# Reading a minibinder interface, one mutant at a time

The target is a MerR-family DNA-binding transcriptional regulator from Micromonosporaceae.

Target sequence: MDISTEERGLSVGEAAARVGLTTYTLRWYEQEGLVAPVGRDSAGRRRYTESDVNWLVLLTRLRRTGMPVRDMRRYAELARLGDRTLGARRALFEAHRARVLARMAELTEDLEVLDHKIDIYRRAEEEQA

Starting binder: QIEDMDTLDLFGRFVAENVARVRRALARRGGFRDDDDFDDGVFRVLAREFGEEMERLRRAARQ

The predicted pose of the binder on its target:
Amino acid sequence: MDISTEERGLSVGEAAARVGLTTYTLRWYEQEGLVAPVGRDSAGRRRYTESDVNWLVLLTRLRRTGMPVRDMRRYAELARLGDRTLGARRALFEAHRARVLARMAELTEDLEVLDHKIDIYRRAEEEQA
Amino acid sequence: QIEDMDTLDLFGRFVAENVARVRRALARRGGFRDDDDFDDGVFRVLAREFGEEMERLRRAARQ
Repeated sequence: MDISTEERGLSVGEAAARVGLTTYTLRWYEQEGLVAPVGRDSAGRRRYTESDVNWLVLLTRLRRTGMPVRDMRRYAELARLGDRTLGARRALFEAHRARVLARMAELTEDLEVLDHKIDIYRRAEEEQA
Repeated sequence: QIEDMDTLDLFGRFVAENVARVRRALARRGGFRDDDDFDDGVFRVLAREFGEEMERLRRAARQ
């Protein structure tokens, strides 16, 4: 990213490419309050700052861990209120962390089933040979 | 219920199913300053239609 782009910010297309989302998803995020209203240049075009992109990266990670959109919206609302909500934001992430850990434990158990099935088919193939 | 469905995933699916139709309709109109302005227009139609679809689904679930 050159100096001119950093000074002017990113277009919606550039921001979308940076974070692996579609331009319509970014517009949806703005409409649904998942991001603060994005600044615009004199021609009315959206200009995403570095801070905006970092926020989008965080949201992408939260989505990948299975955070529901309503919880992400709540998080965004709390974040906009500043330091008075640090405890609430921490609690929200602690609850989500616990859910992620529970799913990891479930996936670990499911892997044992897969390993068993793989072994069954490996043995059956060896018997045919 | 709707709150059990991920609205972001639903919107993405709605876009995939409808964006070509909406883009064609708006391209025939013309009058957009650039691609960003055109896509704003496309988004506004998609978001409106998605909202109508979600309300229809919510109404159906209450019955």

Every structure and binding effect described here is a computational prediction, not a measurement.

## 1. p.Asp36Tyr + p.Phe43Met

Q: Is this mutant predicted to bind better or less well than the starting binder?

A: Far less well, so the start remains the current lead. There, binder Asp36 forms a salt bridge with target Arg27, while binder Phe43 nestles among target Tyr24, Arg27, Trp28 and Gln31. With both replaced, no reliable binding arrangement emerges, and either could be responsible.

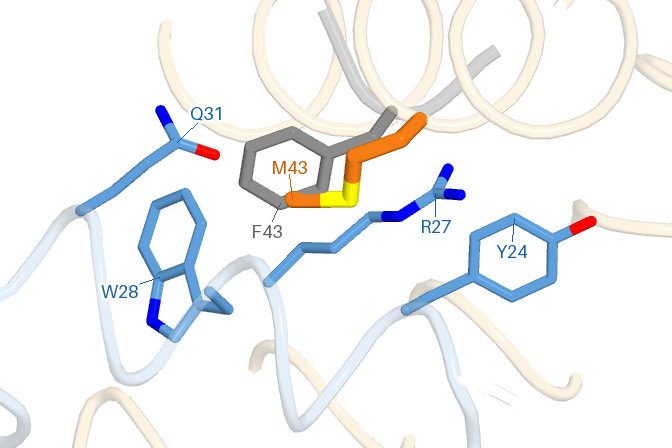
The p.Phe43Met replacement, with the old side chain gray, the new one orange, and target Tyr24, Arg27, Trp28 and Gln31 blue. Only one of the repeated predictions is pictured each time, with dashes for its possible hydrogen bonds; the text goes by what most predictions agree on, which may be fewer bonds.

## 2. p.Thr7Pro

Q: Is this replacement affinity-enhancing, affinity-reducing or neutral?

A: Predicted to be about neutral, and it is not kept. Thr7, at the start of the binder's first helix, only grazes target Val69. Proline rests against it more fully, without a clear benefit.

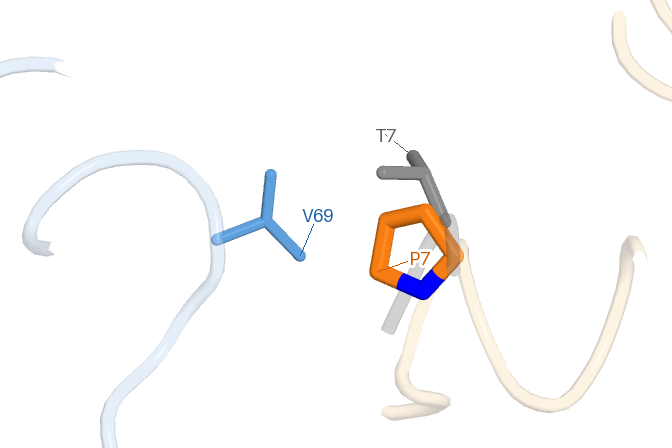
The p.Thr7Pro replacement beside target Val69.

## 3. p.Asp9Gln + p.Asp34Lys

Q: Is this pair a gain, a loss or neutral for binding?

A: A predicted loss, so the current lead stays. Two salt bridges disappear: binder Asp9 to target Arg63, and binder loop residue Asp34 to target Arg45. Gln9 hardly reaches its partner, while Lys34 hydrogen-bonds to the backbone of target Ala43, apparently too little compensation.

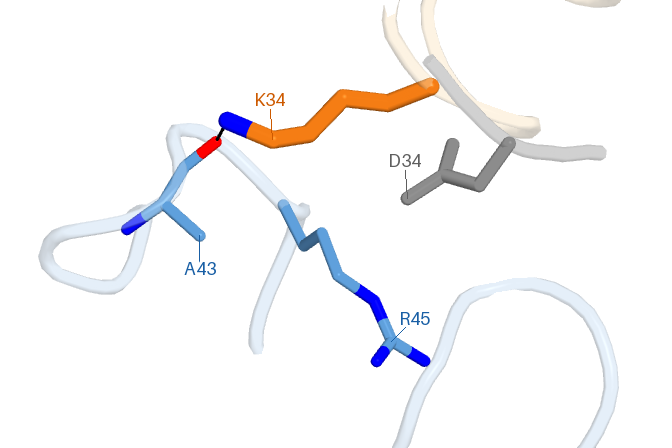
The p.Asp34Lys replacement with target Ala43 and Arg45.

## 4. p.Asp6Leu + p.Phe11Asn

Q: Weaker or stronger: the binder with these replacements?

A: Predicted to be far weaker, and both are dropped. Binder Asp6 normally pairs with target Arg63, and binder Phe11 lies against target Tyr24 and Trp28. The mutant gives up a charge and an aromatic ring together, and cannot be placed convincingly on the target.

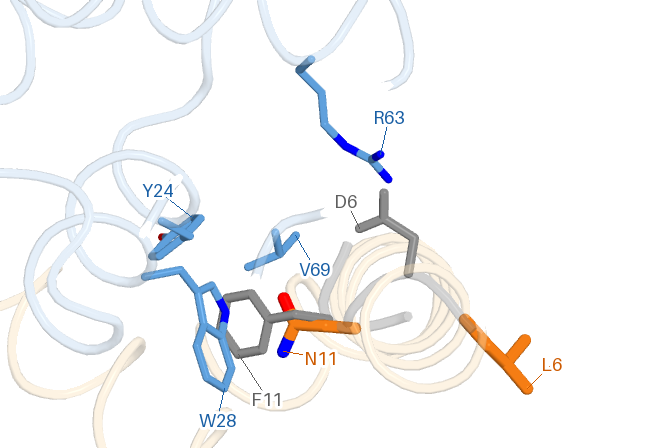
The p.Asp6Leu + p.Phe11Asn pair with target Tyr24, Trp28, Arg63 and Val69.

## 5. p.Asp6Arg

Q: Is this replacement expected to enhance or reduce affinity?

A: It is expected to reduce it, and Asp6 stays. This binder loop position loses its salt bridge to target Arg63, and arginine finds no lasting partner, plausibly because the positive charges repel. Binder Phe11 also loses touch with target Tyr24.

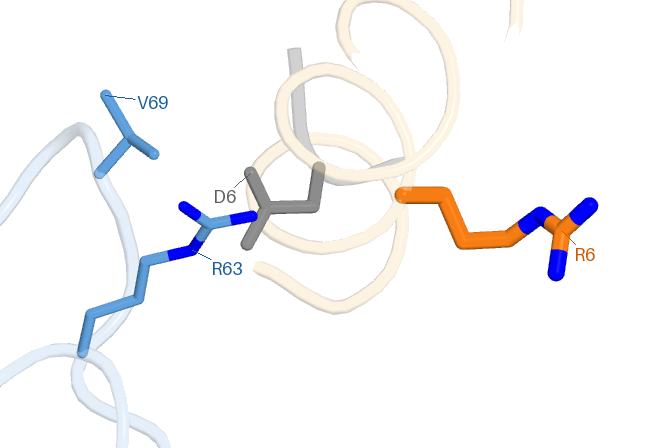
The p.Asp6Arg replacement with target Arg63 and Val69.

## 6. p.Val42Ala

Q: Is this mutant predicted to bind better or less well than the current lead?

A: Less well, so valine remains. Either side chain touches target Tyr24 from the binder's second helix, but with alanine, binder Asp39 loses its hydrogen bond and packing with that tyrosine. Valine's bulk may help hold the ring in position.

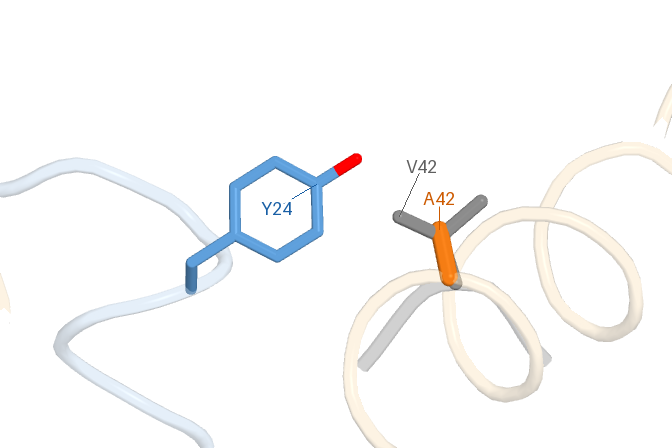
The p.Val42Ala replacement beside target Tyr24.

## 7. p.Asp36Glu

Q: How does this mutant classify: affinity-enhancing, affinity-reducing or neutral?

A: Affinity-enhancing in the prediction, and it becomes the current lead. Asp36, in the binder's second helix, has a salt bridge to target Arg27. Glu36 instead pairs with target Arg46, hydrogen-bonds to its backbone, and lies against both it and target Arg45. One extra methylene seems to carry the same charge farther into this arginine-rich loop.

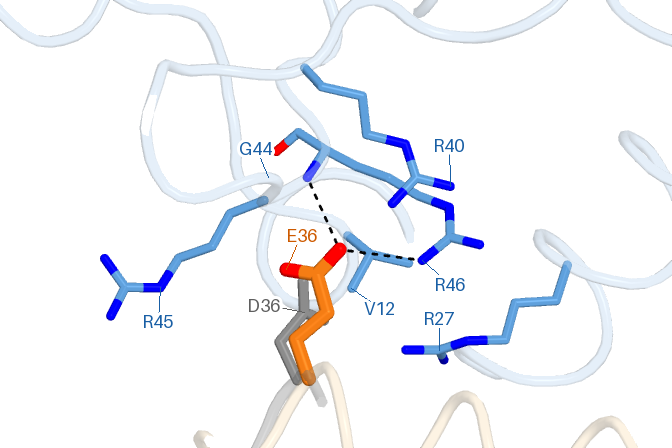
The p.Asp36Glu replacement with target residues including Arg27, Arg45 and Arg46.

## 8. p.Asp9Gly + p.Ala47Ile

Q: Gain, loss or neutral for binding?

A: Roughly neutral as modelled, and neither is kept. Binder position 9 loses its salt bridge to target Arg63. Binder Ala47 rests on target Trp28, whereas Ile47 only brushes Trp28 and Gln31, and binder Phe50 leaves that tryptophan. The Asp9 bridge thus looks dispensable, hinting that Asp34 matters more in mutant 3.

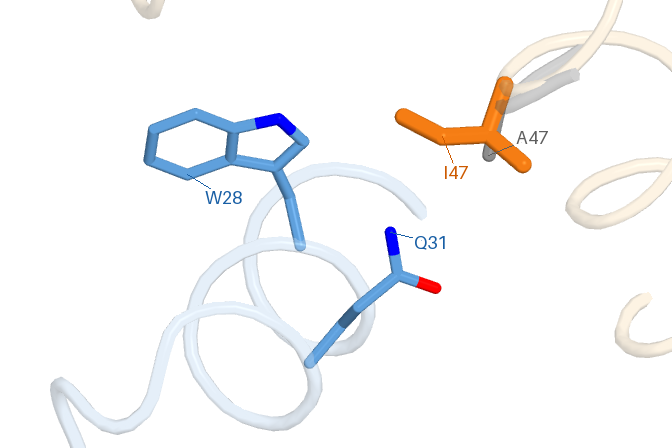
The p.Ala47Ile replacement with target Trp28 and Gln31.

## 9. p.Arg23Glu + p.Asp40Gly

Q: Weaker or stronger with this pair?

A: Far weaker by prediction, so the current lead stands. Binder Arg23 hydrogen-bonds to target Tyr24, and binder Asp40 bridges target Arg27 and Arg46. Without them, no dependable complex is predicted. Glycine may also loosen the second helix, but the effects cannot be separated.

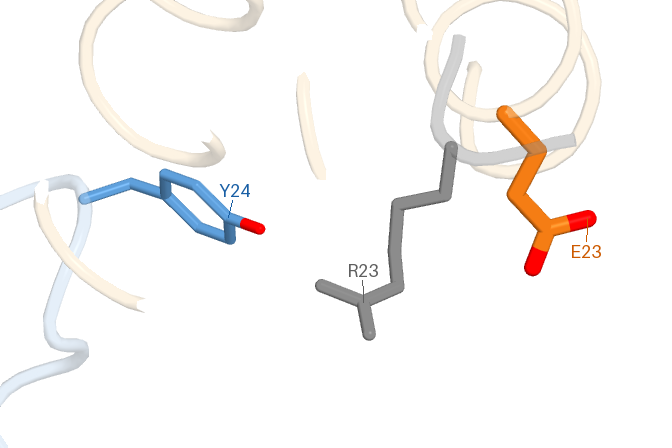
The p.Arg23Glu replacement, overlaid on the earlier design's pose, beside target Tyr24.

## 10. p.Thr7Pro + p.Ala47Asn

Q: Is this pair expected to be affinity-enhancing or affinity-reducing?

A: Expected to be enhancing, and both join the current lead. Binder Pro7 now meets target Trp28, while binder position 47 trades its Trp28 contact for a hydrogen bond to target Gln31. Binder Asp6 gains packing and a hydrogen bond at target Val69, though binder Phe50 leaves Trp28. Proline alone is neutral in an earlier background, so the benefit may come from Asn47 or the combination.

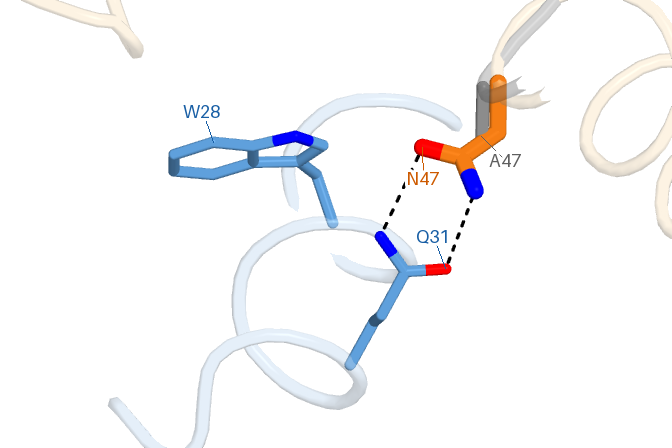
The p.Ala47Asn replacement with target Trp28 and Gln31.

## 11. p.Leu8Phe

Q: Is this mutant predicted to bind better or less well than the current lead?

A: Less well, and leucine stays. From the binder's first helix, Leu8 sits among target Trp28, Tyr29, Arg63 and Val69. Phenylalanine additionally reaches target Leu34 and Met72, but binder Asp6 and Asn47 lose their holds on target Val69 and Gln31. The larger ring may nudge the binder out of position.

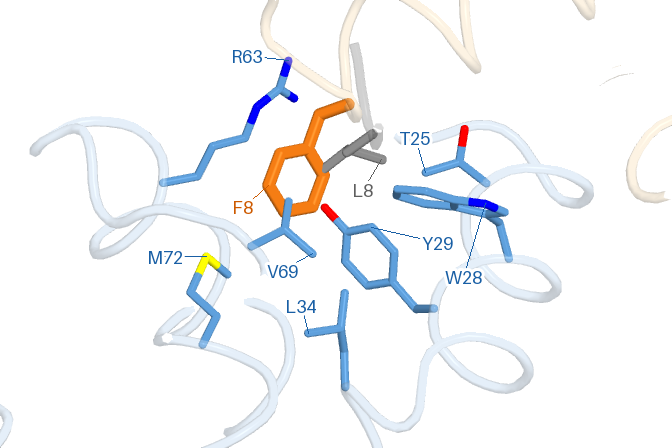
The p.Leu8Phe replacement among target residues including Trp28, Tyr29, Leu34 and Met72.

## 12. p.Glu17Gln + p.Asn47Met

Q: Is this mutant affinity-enhancing, affinity-reducing or neutral?

A: Computed to be about neutral, leaving the current lead unchanged. Binder position 17 has no stable target contact either way. Binder Met47 swaps asparagine's hydrogen bond for packing against target Trp28 and Gln31, apparently a fair exchange, while binder Val15 loses contact with target Tyr24.

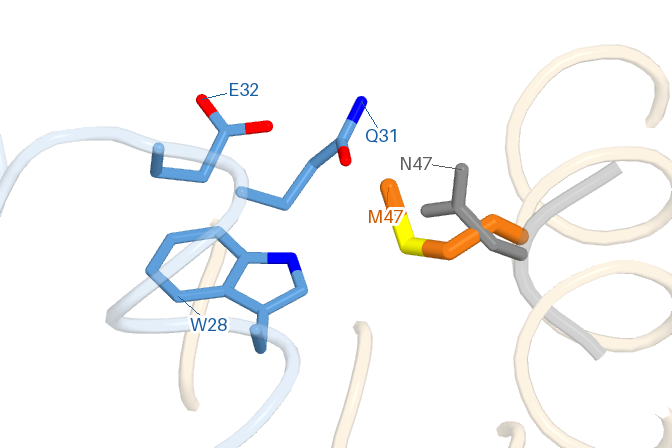
The p.Asn47Met replacement with target Trp28, Gln31 and Glu32.

## 13. p.Pro7Glu + p.Asp39Leu

Q: Which binding label fits: gain, loss or neutral?

A: A predicted loss, and neither is kept. Binder Glu7 retains proline's contact with target Trp28 and pairs with target Arg73, but approaches the like-charged target Glu32. Binder Leu39 touches target Tyr24 without aspartate's hydrogen bond, and binder Glu36 loses its bridge to target Arg46. Either replacement could be at fault.

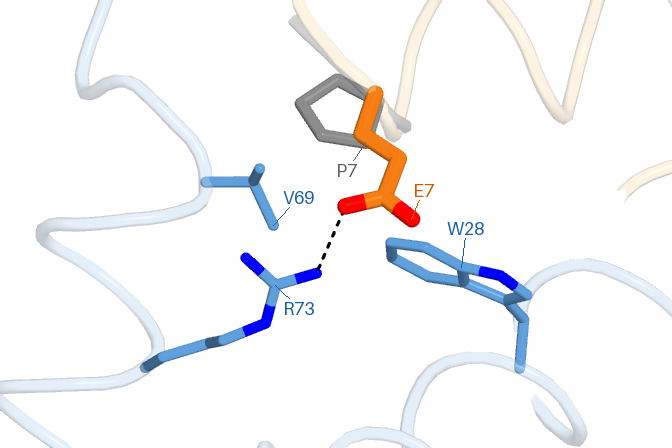
The p.Pro7Glu replacement with target Trp28, Val69 and Arg73.

## 14. p.Val19Ala + p.Glu52Arg

Q: Weaker or stronger: the binder carrying both?

A: Neither, according to the prediction, so the current lead holds. Shortening binder Val19 leaves only a glancing contact with target Tyr24, and binder position 52 has no regular target partner with either charge. Both positions seem tolerant.

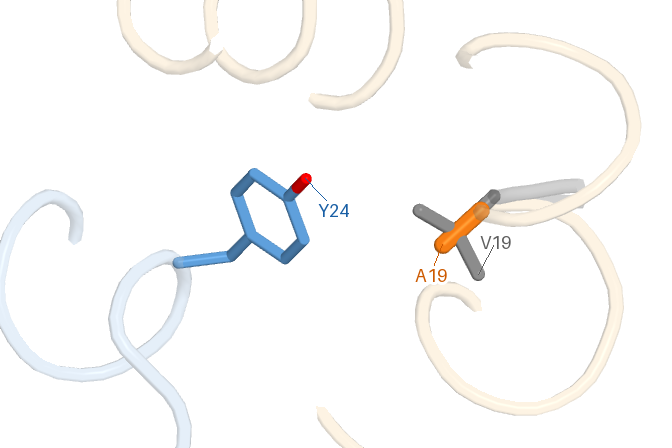
The p.Val19Ala replacement beside target Tyr24.

## 15. p.Gly12Glu

Q: Is this replacement expected to enhance or reduce affinity?

A: It is expected to enhance it, and the mutant becomes the current lead. Gly12, in the binder's first helix, makes no persistent target contact. Glutamate hydrogen-bonds to target Thr25 and forms a salt bridge with target Arg63. Binder Asp6 gives up its own bridge to that arginine, a cost the new contacts seem to outweigh.

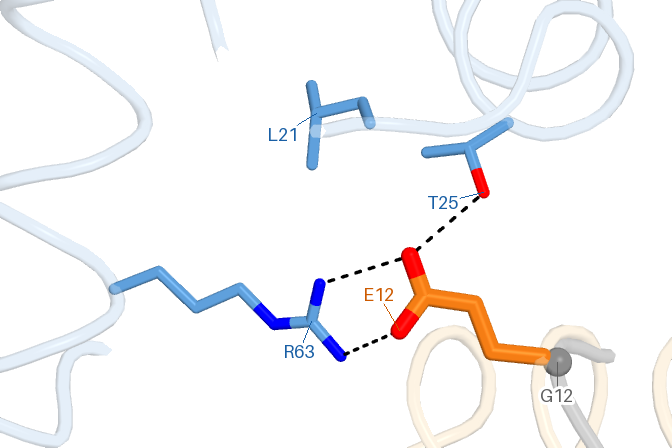
The p.Gly12Glu replacement with target Leu21, Thr25 and Arg63.

## 16. p.Phe11Gln

Q: Is this mutant predicted to bind better or less well than the current lead?

A: Less well, so binder Phe11 stays. Glutamine still touches target Trp28 and adds a hydrogen bond to target Glu32, but abandons target Tyr24. Binder Asp6 and Pro7 also lose contacts with target Val69 and Trp28, respectively. A ring spanning both target aromatics appears to suit this spot better.

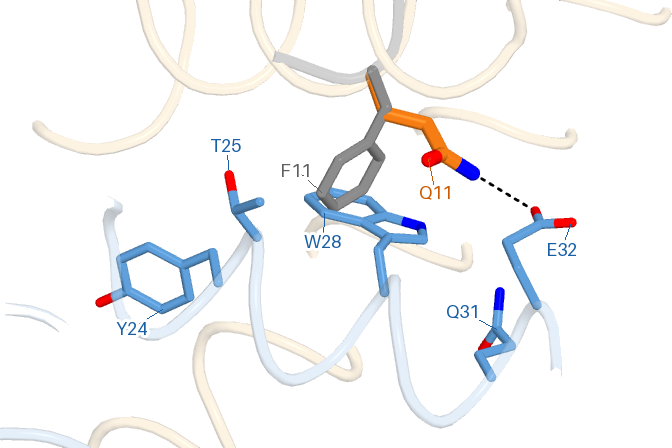
The p.Phe11Gln replacement with target residues including Tyr24, Trp28 and Glu32.

## 17. p.Phe43Glu

Q: Affinity-enhancing, affinity-reducing or neutral?

A: Predicted to be strongly affinity-reducing, and it is discarded. Binder Phe43 fits against target Tyr24, Arg27, Trp28 and Gln31, whereas the glutamate mutant has no trustworthy placement. Burying a charge on this aromatic surface is probably costly, even with an arginine nearby. Losing the ring may also contribute to mutant 1's result.

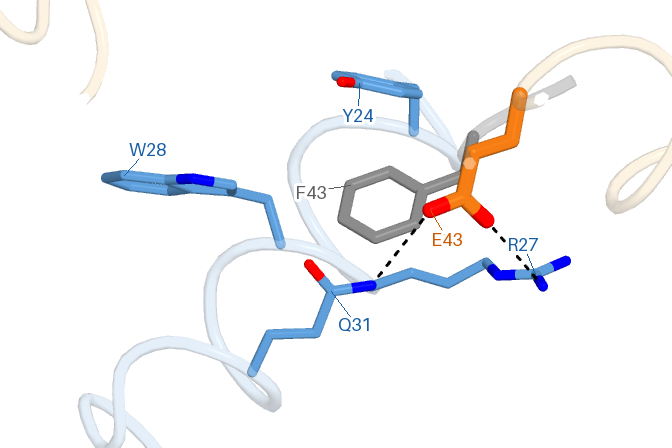
The p.Phe43Glu replacement with target Tyr24, Arg27, Trp28 and Gln31.

## 18. p.Leu8Val

Q: Is this mutant a gain, a loss or neutral for binding?

A: A modelled loss, so binder Leu8 is retained. Valine keeps target Trp28, Tyr29 and Arg63 but falls short of Val69. Binder Asp6 also leaves target Val69 and returns to Arg63. Together with mutant 11, this suggests a pocket suited to leucine's size and shape.

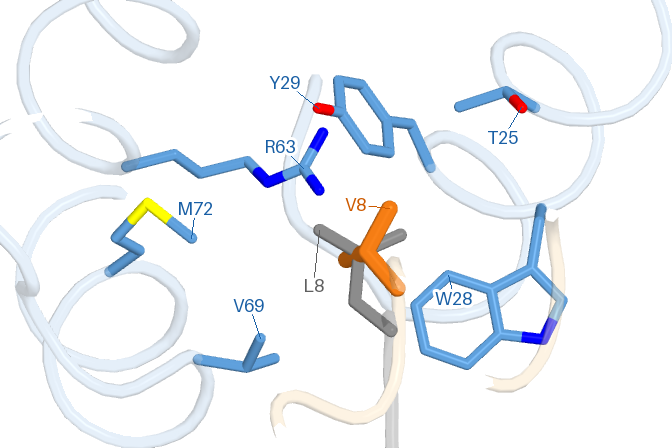
The p.Leu8Val replacement among target residues including Trp28, Tyr29, Arg63 and Val69.

## What this target wants

The best design is mutant 15, carrying p.Thr7Pro + p.Gly12Glu + p.Asp36Glu + p.Ala47Asn. It is predicted to bind far better than the start, with a confidently modelled interface.

Final binder: QIEDMDPLDLFERFVAENVARVRRALARRGGFRDDEDFDDGVFRVLNREFGEEMERLRRAARQ

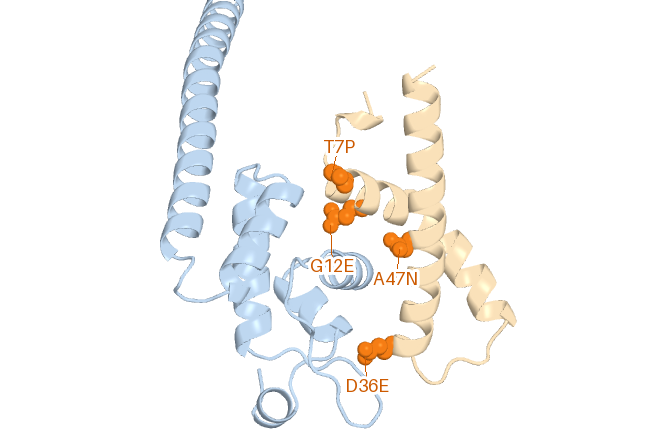
The final complex, with the target pale blue, the binder pale orange, and side chains that differ from the start as orange spheres.

The predictions favor a hydrophobic center over target Tyr24 and Trp28: phenylalanine at binder positions 11 and 43, leucine at 8 and valine at 42.

Around it, they favor acids that reach the target's arginines: binder Glu12 for Arg63 and binder Glu36 for Arg46. Binder Asp34 and Asp40 supply more salt bridges, and binder Arg23 and Asp39 hydrogen-bond to target Tyr24, though these four are tested only in double mutants. Binder Pro7 and Asn47 are favored together, with methionine apparently tolerated at 47.

The predictions disfavor polar replacements for the binder's central rings, a larger or smaller residue at 8, alanine at 42 and arginine at 6. They also caution against adding a contact at the expense of those the binder already makes, unless the whole design fares better for it.